# Mutations in a nanobody directed at a DUF960 domain-containing protein from Lactobacillaceae

Target sequence: MFQATDKRFATIAVASQLPDALIDALWLIIDHDLQGVFPLKNLLQFSIAANDQNNVQISFDSETTGDQIAIDTQAAYHTSYPETVLAYDDGHSQTILLPSDVDQD

Starting nanobody, numbered sequentially along the chain: QVQLQESGGGLVQPGGSLRLSCAASGSISSSDDVGWYRQVPGKERELVATILSGGLLLFADSARGRFTISRGNAKNTVYLQMNNLKPEDTAVYYCWSLRRSPGYEETWGQGTQVTVSS

Backbone model:
């Protein structure tokens, strides 16, 4: 799951709400902090929040182990950023998306 | 082809400081990601600090406020300043770089041991 050699995309909703650098950070976290460390499901859930310096913190809670990975950035937090961001691997391509993207039919 | 060599590890008391250096044998572009990962025996490597292409810094939450990452002026050196070291910082520290173009190229150093013990 989530092999770095697969095709990678972001939805329009993600691209309009998150800077490219934070999208790049999500992929790096998947490749080097999650891959091989946790059993990964097809759908991953990340939290975007402000840390105590008002910079973006990206976190992932493993439901299988109960452990948390938290990565701090030096990107200023904006209240317009989504609180929850998902990554989905359908076996052929991988997409960063919002919960609202999943609810679309 | 880039090769990475770490230095600066060693034994330090809790609360102490160390500065790790990573020398690259080839040029590291400003468009490359560079950083430091660490590994405790029996566990997978984990991020400590990285500098992404474009200059965005990432830190493990456990390292934030205590560790600083920088590149040397010559672009072939990456530093990790570690302050207020704790026993849980004991690990092998690896320098790392990623060049996404041309072709995906990931490079790891051989590692330097950091031991925090009284």
């Amino acid at each position: 799951m989530f092999q770095a050699t697969d095709k990678r995309f972001a939805t329009i909703a993600v691209a309009s709400q998150l800077p490219d650098a934070l999208i790049d950070a999500l992929w790096l976290i998947i490749d080097h902090d999650l891959q091989g460390v946790f059993p990964l499901k097809n759908l991953l859930q990340f939290s975007i929040a402000a840390n105590d310096q008002n910079n973006v913190q990206i976190s992932f809670d493993s439901e299988t182990t109960g452990d948390q990975i938290a990565i701090d950035t030096q990107a200023a937090y904006h209240t317009s950023y989504p609180e929850t961001v998902l990554a989905y691997d359908d076996g052929h391509s991988q997409t960063i998306l919002l919960p609202s993207d999943v609810d679309q039919d | 082809q880039v090769q990475l060599q770490e230095s600066g590890g060693g034994l330090v008391q809790p609360g102490g400081s160390l500065r790790l250096s990573c020398a690259a044998s080839g040029s590291i572009s400003s468009s490359d990601d560079v950083g430091w990962y660490r590994q405790v025996p029996g566990k997978e490597r984990e991020l400590v600090a990285t500098i992404l292409s474009g200059g965005l810094l990432l830190f493990a939450d456990s390292a934030r406020g205590r560790f600083t990452i920088s590149r040397g002026n010559a672009k072939n050196t990456v530093y990790l300043q570690m302050n207020n070291l704790k026993p849980e910082d004991t690990a092998v520290y690896y320098c790392w770089s990623l060049r996404r173009s041309p072709g995906y190229e990931e490079t790891w150093g051989q590692g330097t041991q950091v031991t925090v013990s009284s």

All structures and effects on binding described here are model predictions, untested by any assay.

## L56S, L57N and L58Y

Swapping in L56S, L57N and L58Y is predicted to leave the nanobody a much weaker binder. In the starting design, the first incumbent, these CDR2 leucines rest against the target: Leu56 on Ala21 and Ala75, Leu57 on Gln74, and Leu58 on Ala25 and Thr73. The mutant cannot be placed reliably, perhaps because polar groups suit this partly nonpolar surface poorly.

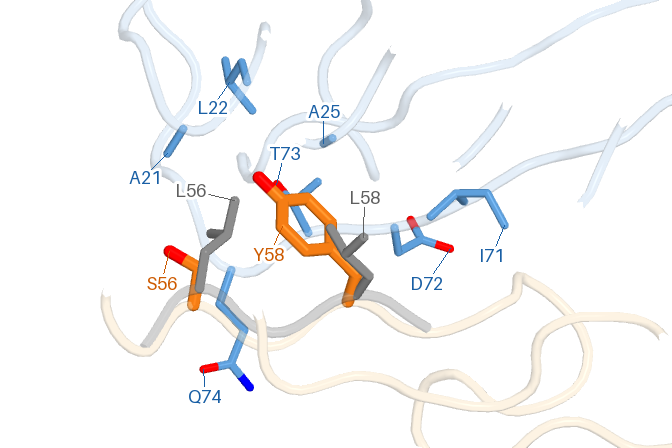
L58Y and L56S overlaid on the incumbent's pose near target Ala21, Ala25 and Thr73, with old side chains gray, new ones orange and target residues blue. Each close-up shows one of several predicted models, with close polar atoms joined by dashes; the text follows the consensus of the predictions, so the two can differ.

## L58E, W96N and E106D

In the presence of L58E, W96N and E106D, predicted binding is greatly diminished. The incumbent's CDR3 covers target Leu28 with Trp96 and hydrogen-bonds to target His32 through Glu106. The mutant's position is uncertain, but burying a charge at 58 while stripping away the tryptophan ring could be costly.

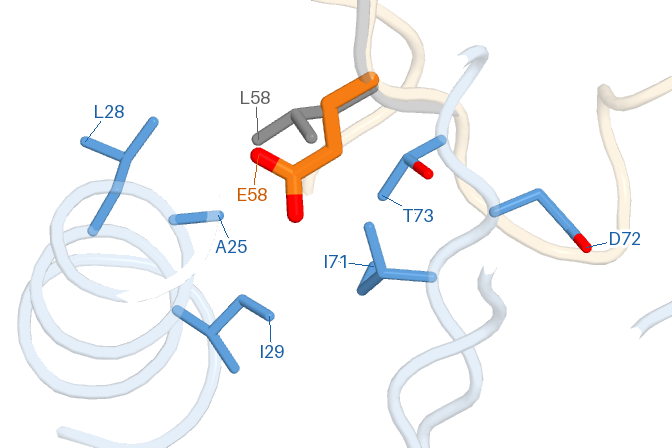
L58E overlaid on the incumbent's pose near target Ala25, Ile71 and Thr73.

## L56R and F59Y

In simulations of the complex, the L56R/F59Y mutant is predicted to bind far less favorably than the incumbent and finds no dependable orientation. The binder's Phe59 bonds to target Asp72 backbone to backbone, which tyrosine could also do. Suspicion therefore falls more on placing a charged arginine against the target's alanines.

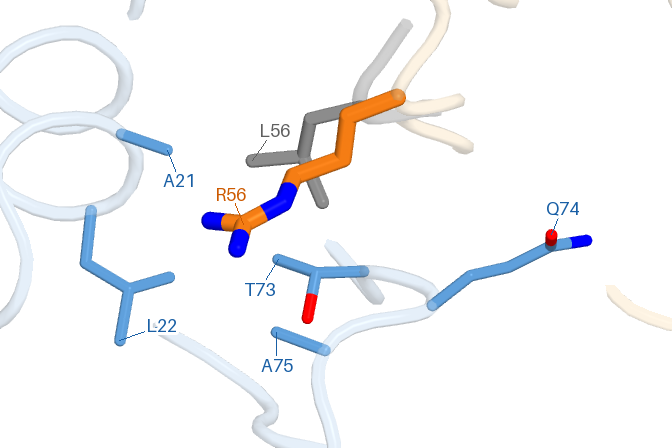
L56R overlaid on the incumbent's pose near target Ala21 and Ala75.

## D33F, L56F and R100N

If D33F, L56F and R100N are applied, binding is expected to go down. The binder's Asp33 (CDR1) and Arg100 (CDR3) only graze target Leu28, so Leu56 is the main contact altered. A rigid ring may fit its site poorly, although the mutant's placement is too doubtful to tell.

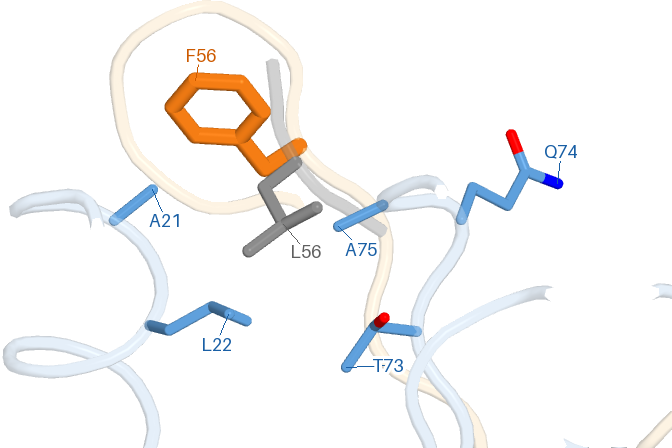
L56F overlaid on the incumbent's pose near target Ala21, Leu22 and Ala75.

## T50M, W96I and R100K

Swapping in T50M, W96I and R100K yields a much stronger predicted binder, which becomes the incumbent. In CDR2, Met50 lies against target Leu28, which Thr50 hardly reached. Ile96 gives up the tryptophan's contact with that leucine and only brushes target His32, while Lys100 skims target Asp24. In the framework, Tyr37 gains a hydrogen bond to target Asp33 and Leu47 meets target Ile71, though Glu44 leaves target Gly36. A flexible methionine and a smaller neighbor may let the target helix seat more closely, but no mutation is tested alone.

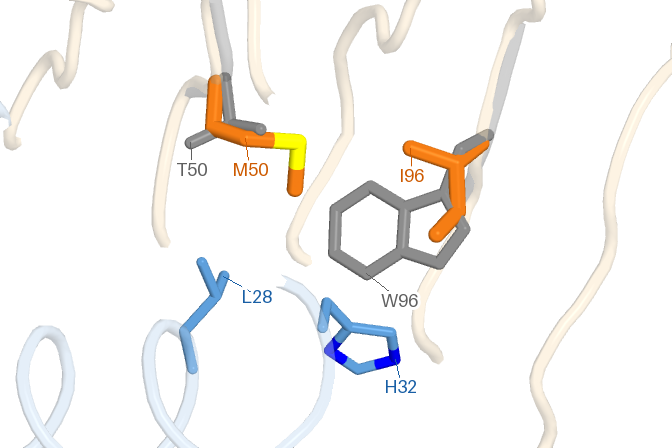
W96I and T50M beside target Leu28 and His32.

## L56V, L57Q and F59S

In the presence of L56V, L57Q and F59S, modelled binding falls sharply. Val56 retains target Ala21 but loses Ala75. Gln57 adds a hydrogen bond to target Gln74, whereas Ser59 loses the phenylalanine's contact with it, and the binder's Leu52 slips off target Asp24. The backbone pairing survives and Leu58 gains target Ile71, so lost side-chain coverage is a plausible cause.

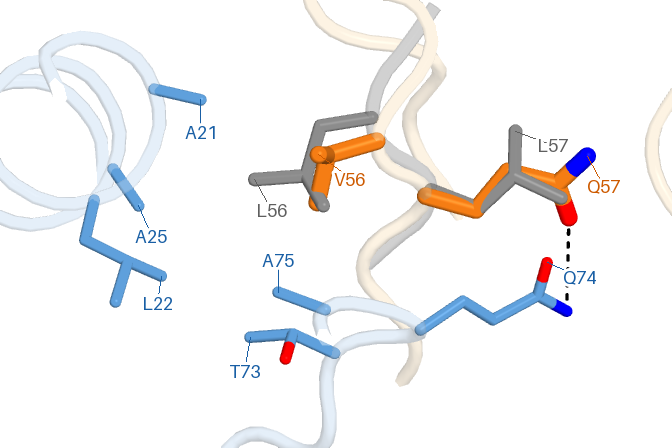
L56V and L57Q beside target Ala21, Gln74 and Ala75.

## S53G and L57E

In simulations, the S53G/L57E mutant is predicted to bind more favorably than the incumbent and replaces it. Position 53 has no lasting target contact before or after, and Glu57 keeps the leucine's backbone bond and packing with target Gln74. The contacts do not explain the gain.

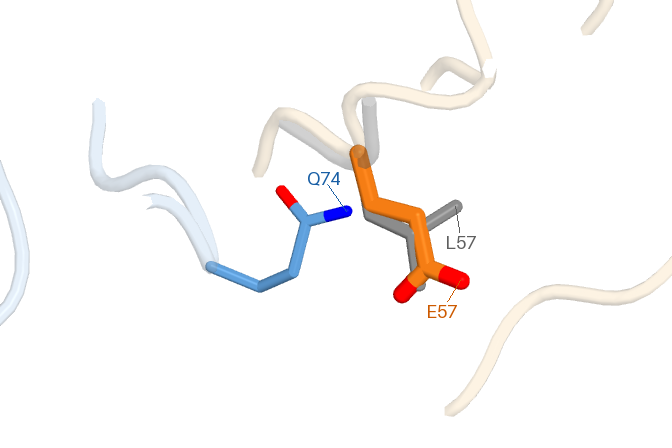
L57E beside target Gln74.

## L56N, L58V and Y104E

If L56N, L58V and Y104E are applied, binding is predicted to drop steeply, with no clear docking arrangement. The incumbent's Leu56 now spans target Ala21, Thr73 and Ala75, while its Tyr104, in CDR3, scarcely meets target His32. A polar residue at 56 and a shorter one at 58 probably fill the space between the target's helix and strand less well.

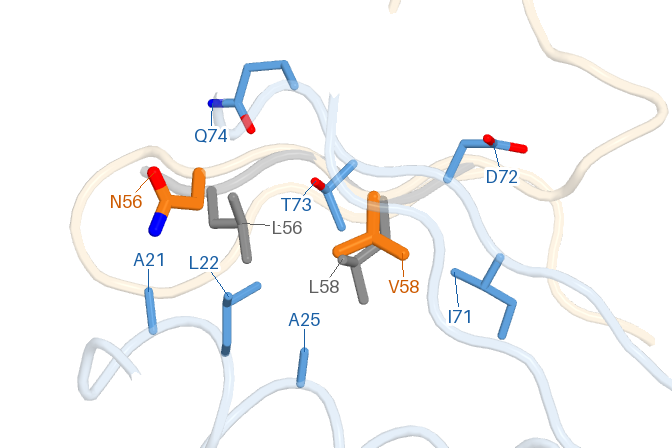
L56N and L58V overlaid on the incumbent's pose near target Ala21, Ala25 and Thr73.

## L52K, L58Y and F59R

Swapping in L52K, L58Y and F59R is expected to weaken binding greatly, and the model cannot settle on a complex. The incumbent's Leu52, in CDR2, lies on target Asp24 and Ala25. Lysine and arginine might seem to complement the target's Asp24 and Asp72, but any attraction appears insufficient to offset changing both leucines.

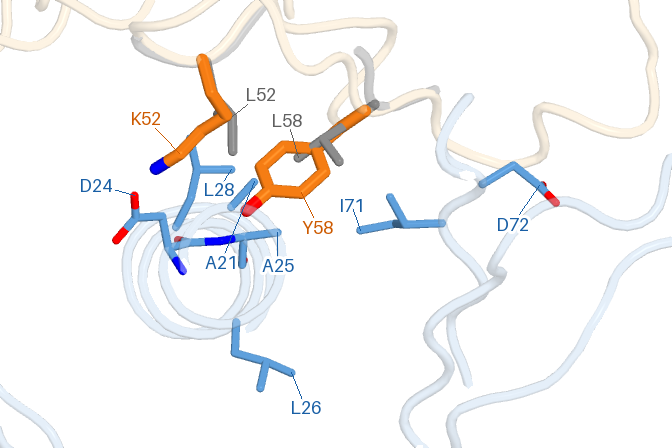
L58Y and L52K overlaid on the incumbent's pose near target Asp24, Ala25 and Ile71.

## L58E and F59W

In the presence of L58E and F59W, computed binding is much diminished and the geometry is unresolved. Tryptophan could preserve the backbone bond to target Asp72. The likelier difficulty is Glu58, whose carboxylate would have to shed water to take the leucine's place on target Ala25 and Thr73.

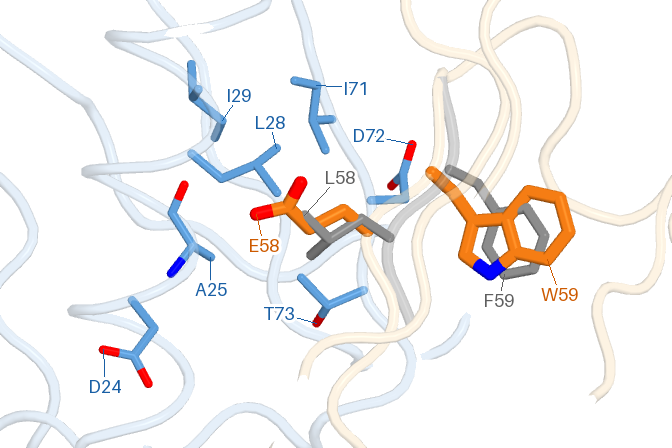
L58E and F59W overlaid on the incumbent's pose near target Ala25, Asp72 and Thr73.

## D33L, L58F and Y104N

In simulations, the D33L/L58F/Y104N mutant is computed to bind far less favorably than the incumbent, whose Asp33 now rests on target Leu28. Leucine at 33 and phenylalanine at 58 both offer nonpolar surface, yet no trustworthy complex emerges. This suggests that shape matters as well as hydrophobicity.

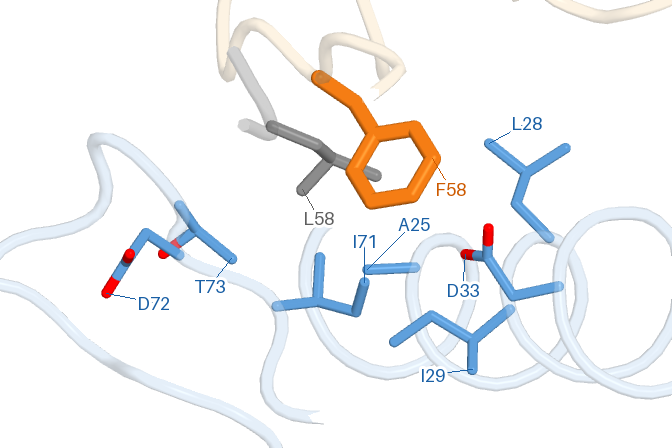
L58F beside target Ala25, Ile71 and Thr73.

## D33Q and L58W

If D33Q and L58W are applied, predicted binding goes down substantially and the binder's location becomes uncertain. Tryptophan may be too large for the leucine's site on target Ala25 and Thr73, though disturbing the binder's Asp33 beside target Leu28 could contribute.

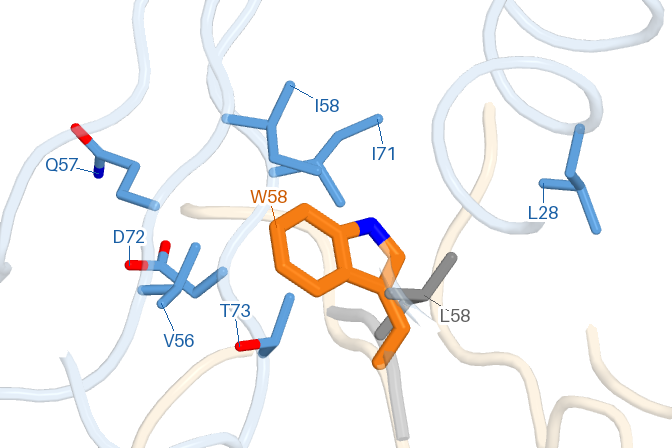
L58W overlaid on the incumbent's pose near target Leu28, Ile71 and Thr73.

## L52Y, E57Y and I96T

Swapping in L52Y, E57Y and I96T gives a far weaker predicted binder with no well-defined placement. Ile96 has only a marginal contact with target His32 to lose. The tyrosines alter closer contacts, with target Asp24 and Ala25 at position 52 and Gln74 at position 57, and may crowd them.

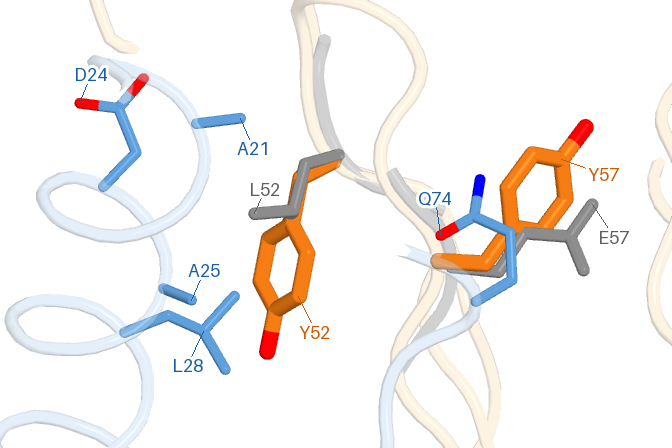
L52Y and E57Y overlaid on the incumbent's pose near target Asp24, Ala25 and Gln74.

## L98Y, K100R and E106T

In the presence of L98Y, K100R and E106T, predicted binding is enhanced, and this CDR3 mutant becomes the incumbent. Where Leu98 lay only on target His32, Tyr98 also covers Leu28 and Asp31 and hydrogen-bonds to the latter. Lys100 had no persistent contact, but the restored arginine lies against target Asp24 and bonds to its backbone. Thr106 keeps the hydrogen bond to target His32 and adds packing. Ile96 also settles on that histidine, and the binder's Gly103 and Tyr104 reach target Asp6 and Thr5, respectively. The broader footprint plausibly accounts for the gain.

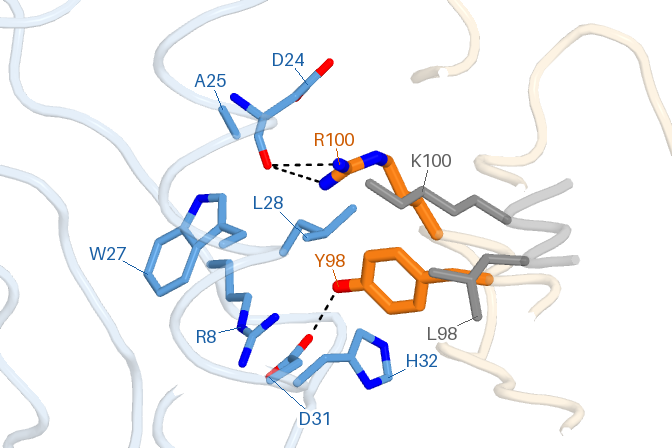
L98Y and K100R beside target Asp24, Leu28, Asp31 and His32.

## Y98Q and P102K

In simulations, the Y98Q/P102K mutant is predicted to bind about as favorably as the incumbent, which is retained. Gln98 trades the tyrosine's contacts for a hydrogen bond to target His32, and Lys102 loses the proline's faint touch on target Asp6. The binder's Arg100 exchanges its backbone bond for a salt bridge with target Asp24, while Leu58 and Tyr104 leave target Ile71 and Asp6, respectively. The new polar interactions may offset these losses, so tyrosine does not appear essential at 98.

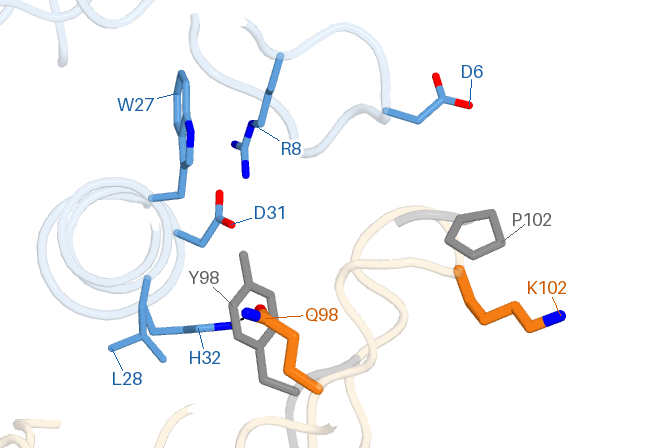
Y98Q and P102K near target Asp6, Asp31 and His32.

## I96W, Y98L and R100K

If I96W, Y98L and R100K are applied, binding is expected to fall markedly, and the complex cannot be modelled reliably. Leu98 cannot hydrogen-bond to target Asp31, and Lys100 may not hold target Asp24 as arginine does. Both appeared in earlier incumbents, however, which points to the return of Trp96 alongside Met50 as a possible source of crowding.

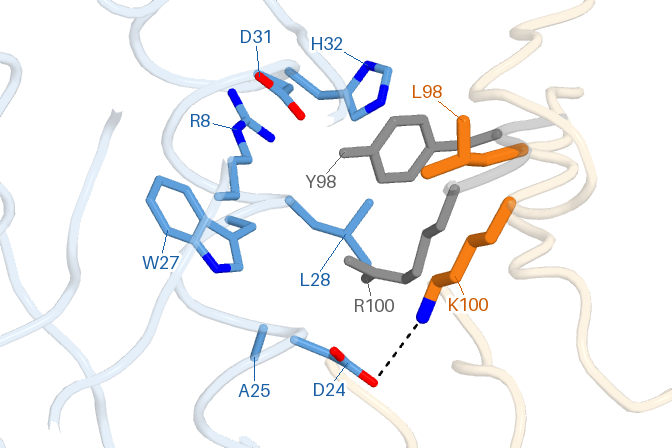
Y98L and R100K beside target Asp24, Leu28 and Asp31.

## L52I, R100Y and G103S

Swapping in L52I, R100Y and G103S is predicted to make a much weaker binder. Ile52 shifts from target Asp24 and Ala25 to Ala21, and Ser103 loses the glycine's backbone bond to target Asp6. Tyr100 reproduces the arginine's contacts with target Asp24 but lacks its complementary charge. Any of these changes could be responsible.

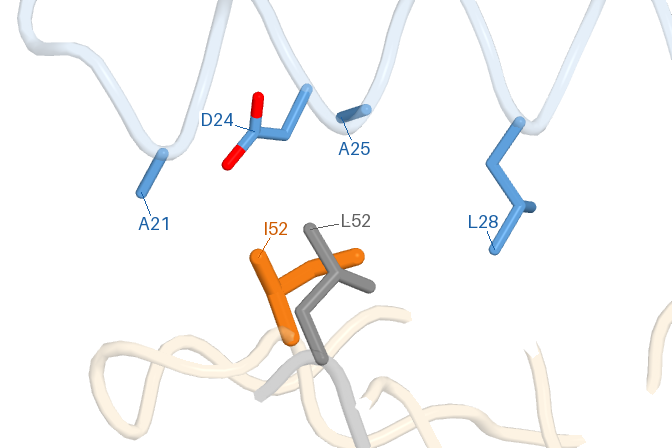
L52I beside target Ala21, Asp24 and Ala25.

## E57Q, I96W and T106E

In the presence of E57Q, I96W and T106E, computed binding is greatly reduced. Gln57 keeps the backbone pairing with target Gln74 but loses an additional bond to it, while Glu106 preserves the contacts with target His32. Trp96 gains target Leu28 as Tyr98 loses it, and the framework's Tyr37 and Arg64 lose packing on target Asp33 and a bond to target Gln53, respectively. Although Arg100 and Tyr104 gain contacts, the bulky tryptophan may displace its neighbors.

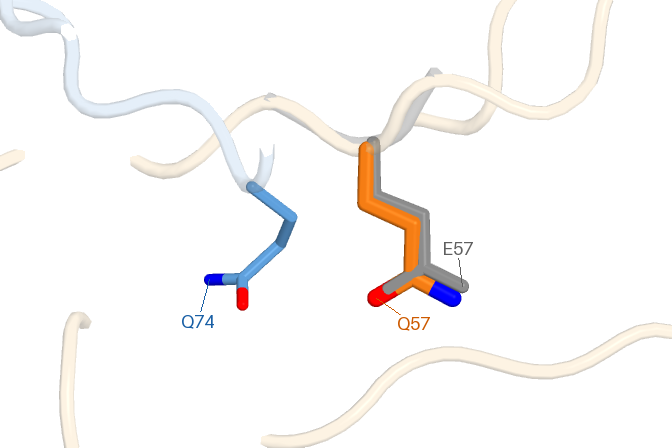
E57Q beside target Gln74.

## The final design and what the target favors

The best design is the incumbent established by L98Y, K100R and E106T. It differs from the start by T50M, S53G, L57E, W96I, L98Y and E106T, and is predicted to bind far more strongly, with a confidently modelled interface.

Final sequence: QVQLQESGGGLVQPGGSLRLSCAASGSISSSDDVGWYRQVPGKERELVAMILGGGLELFADSARGRFTISRGNAKNTVYLQMNNLKPEDTAVYYCISYRRSPGYETTWGQGTQVTVSS

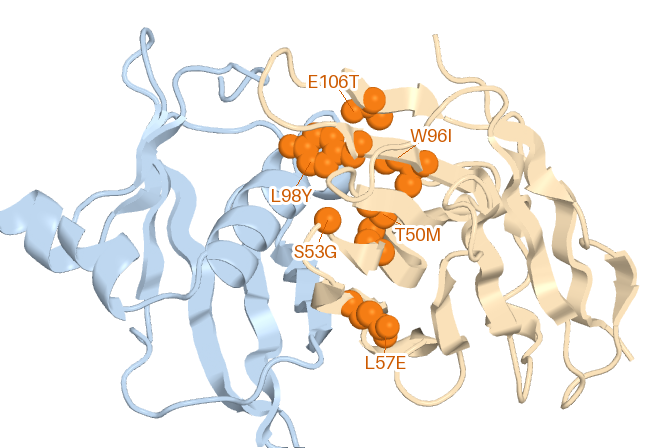
The whole final complex, with the target pale blue, the binder pale orange and side chains that differ from the start as orange spheres.

The predictions favor leucines at binder positions 52, 56 and 58, covering the target's helix at Ala21 and Ala25 and its strand at Ile71 and Thr73. Every mutant altering one of them fares worse, although always with other mutations present. Beside them, Glu57 and Phe59 pair through their backbones with target Gln74 and Asp72, and the framework's Arg64 forms salt bridges with target Asp52 and Asp72.

Around target Leu28 and His32, the model prefers methionine at 50, a compact isoleucine at 96, and hydrogen-bonding side chains at 37, 98 and 106. Arg100 suits target Asp24, and Gly103 and Tyr104 extend the interface to the target's N-terminal loop. The changes to avoid, on these predictions, are charged, polar, aromatic or differently branched replacements for the leucines at 52, 56 and 58, and tryptophan at 96 once Met50 is in place.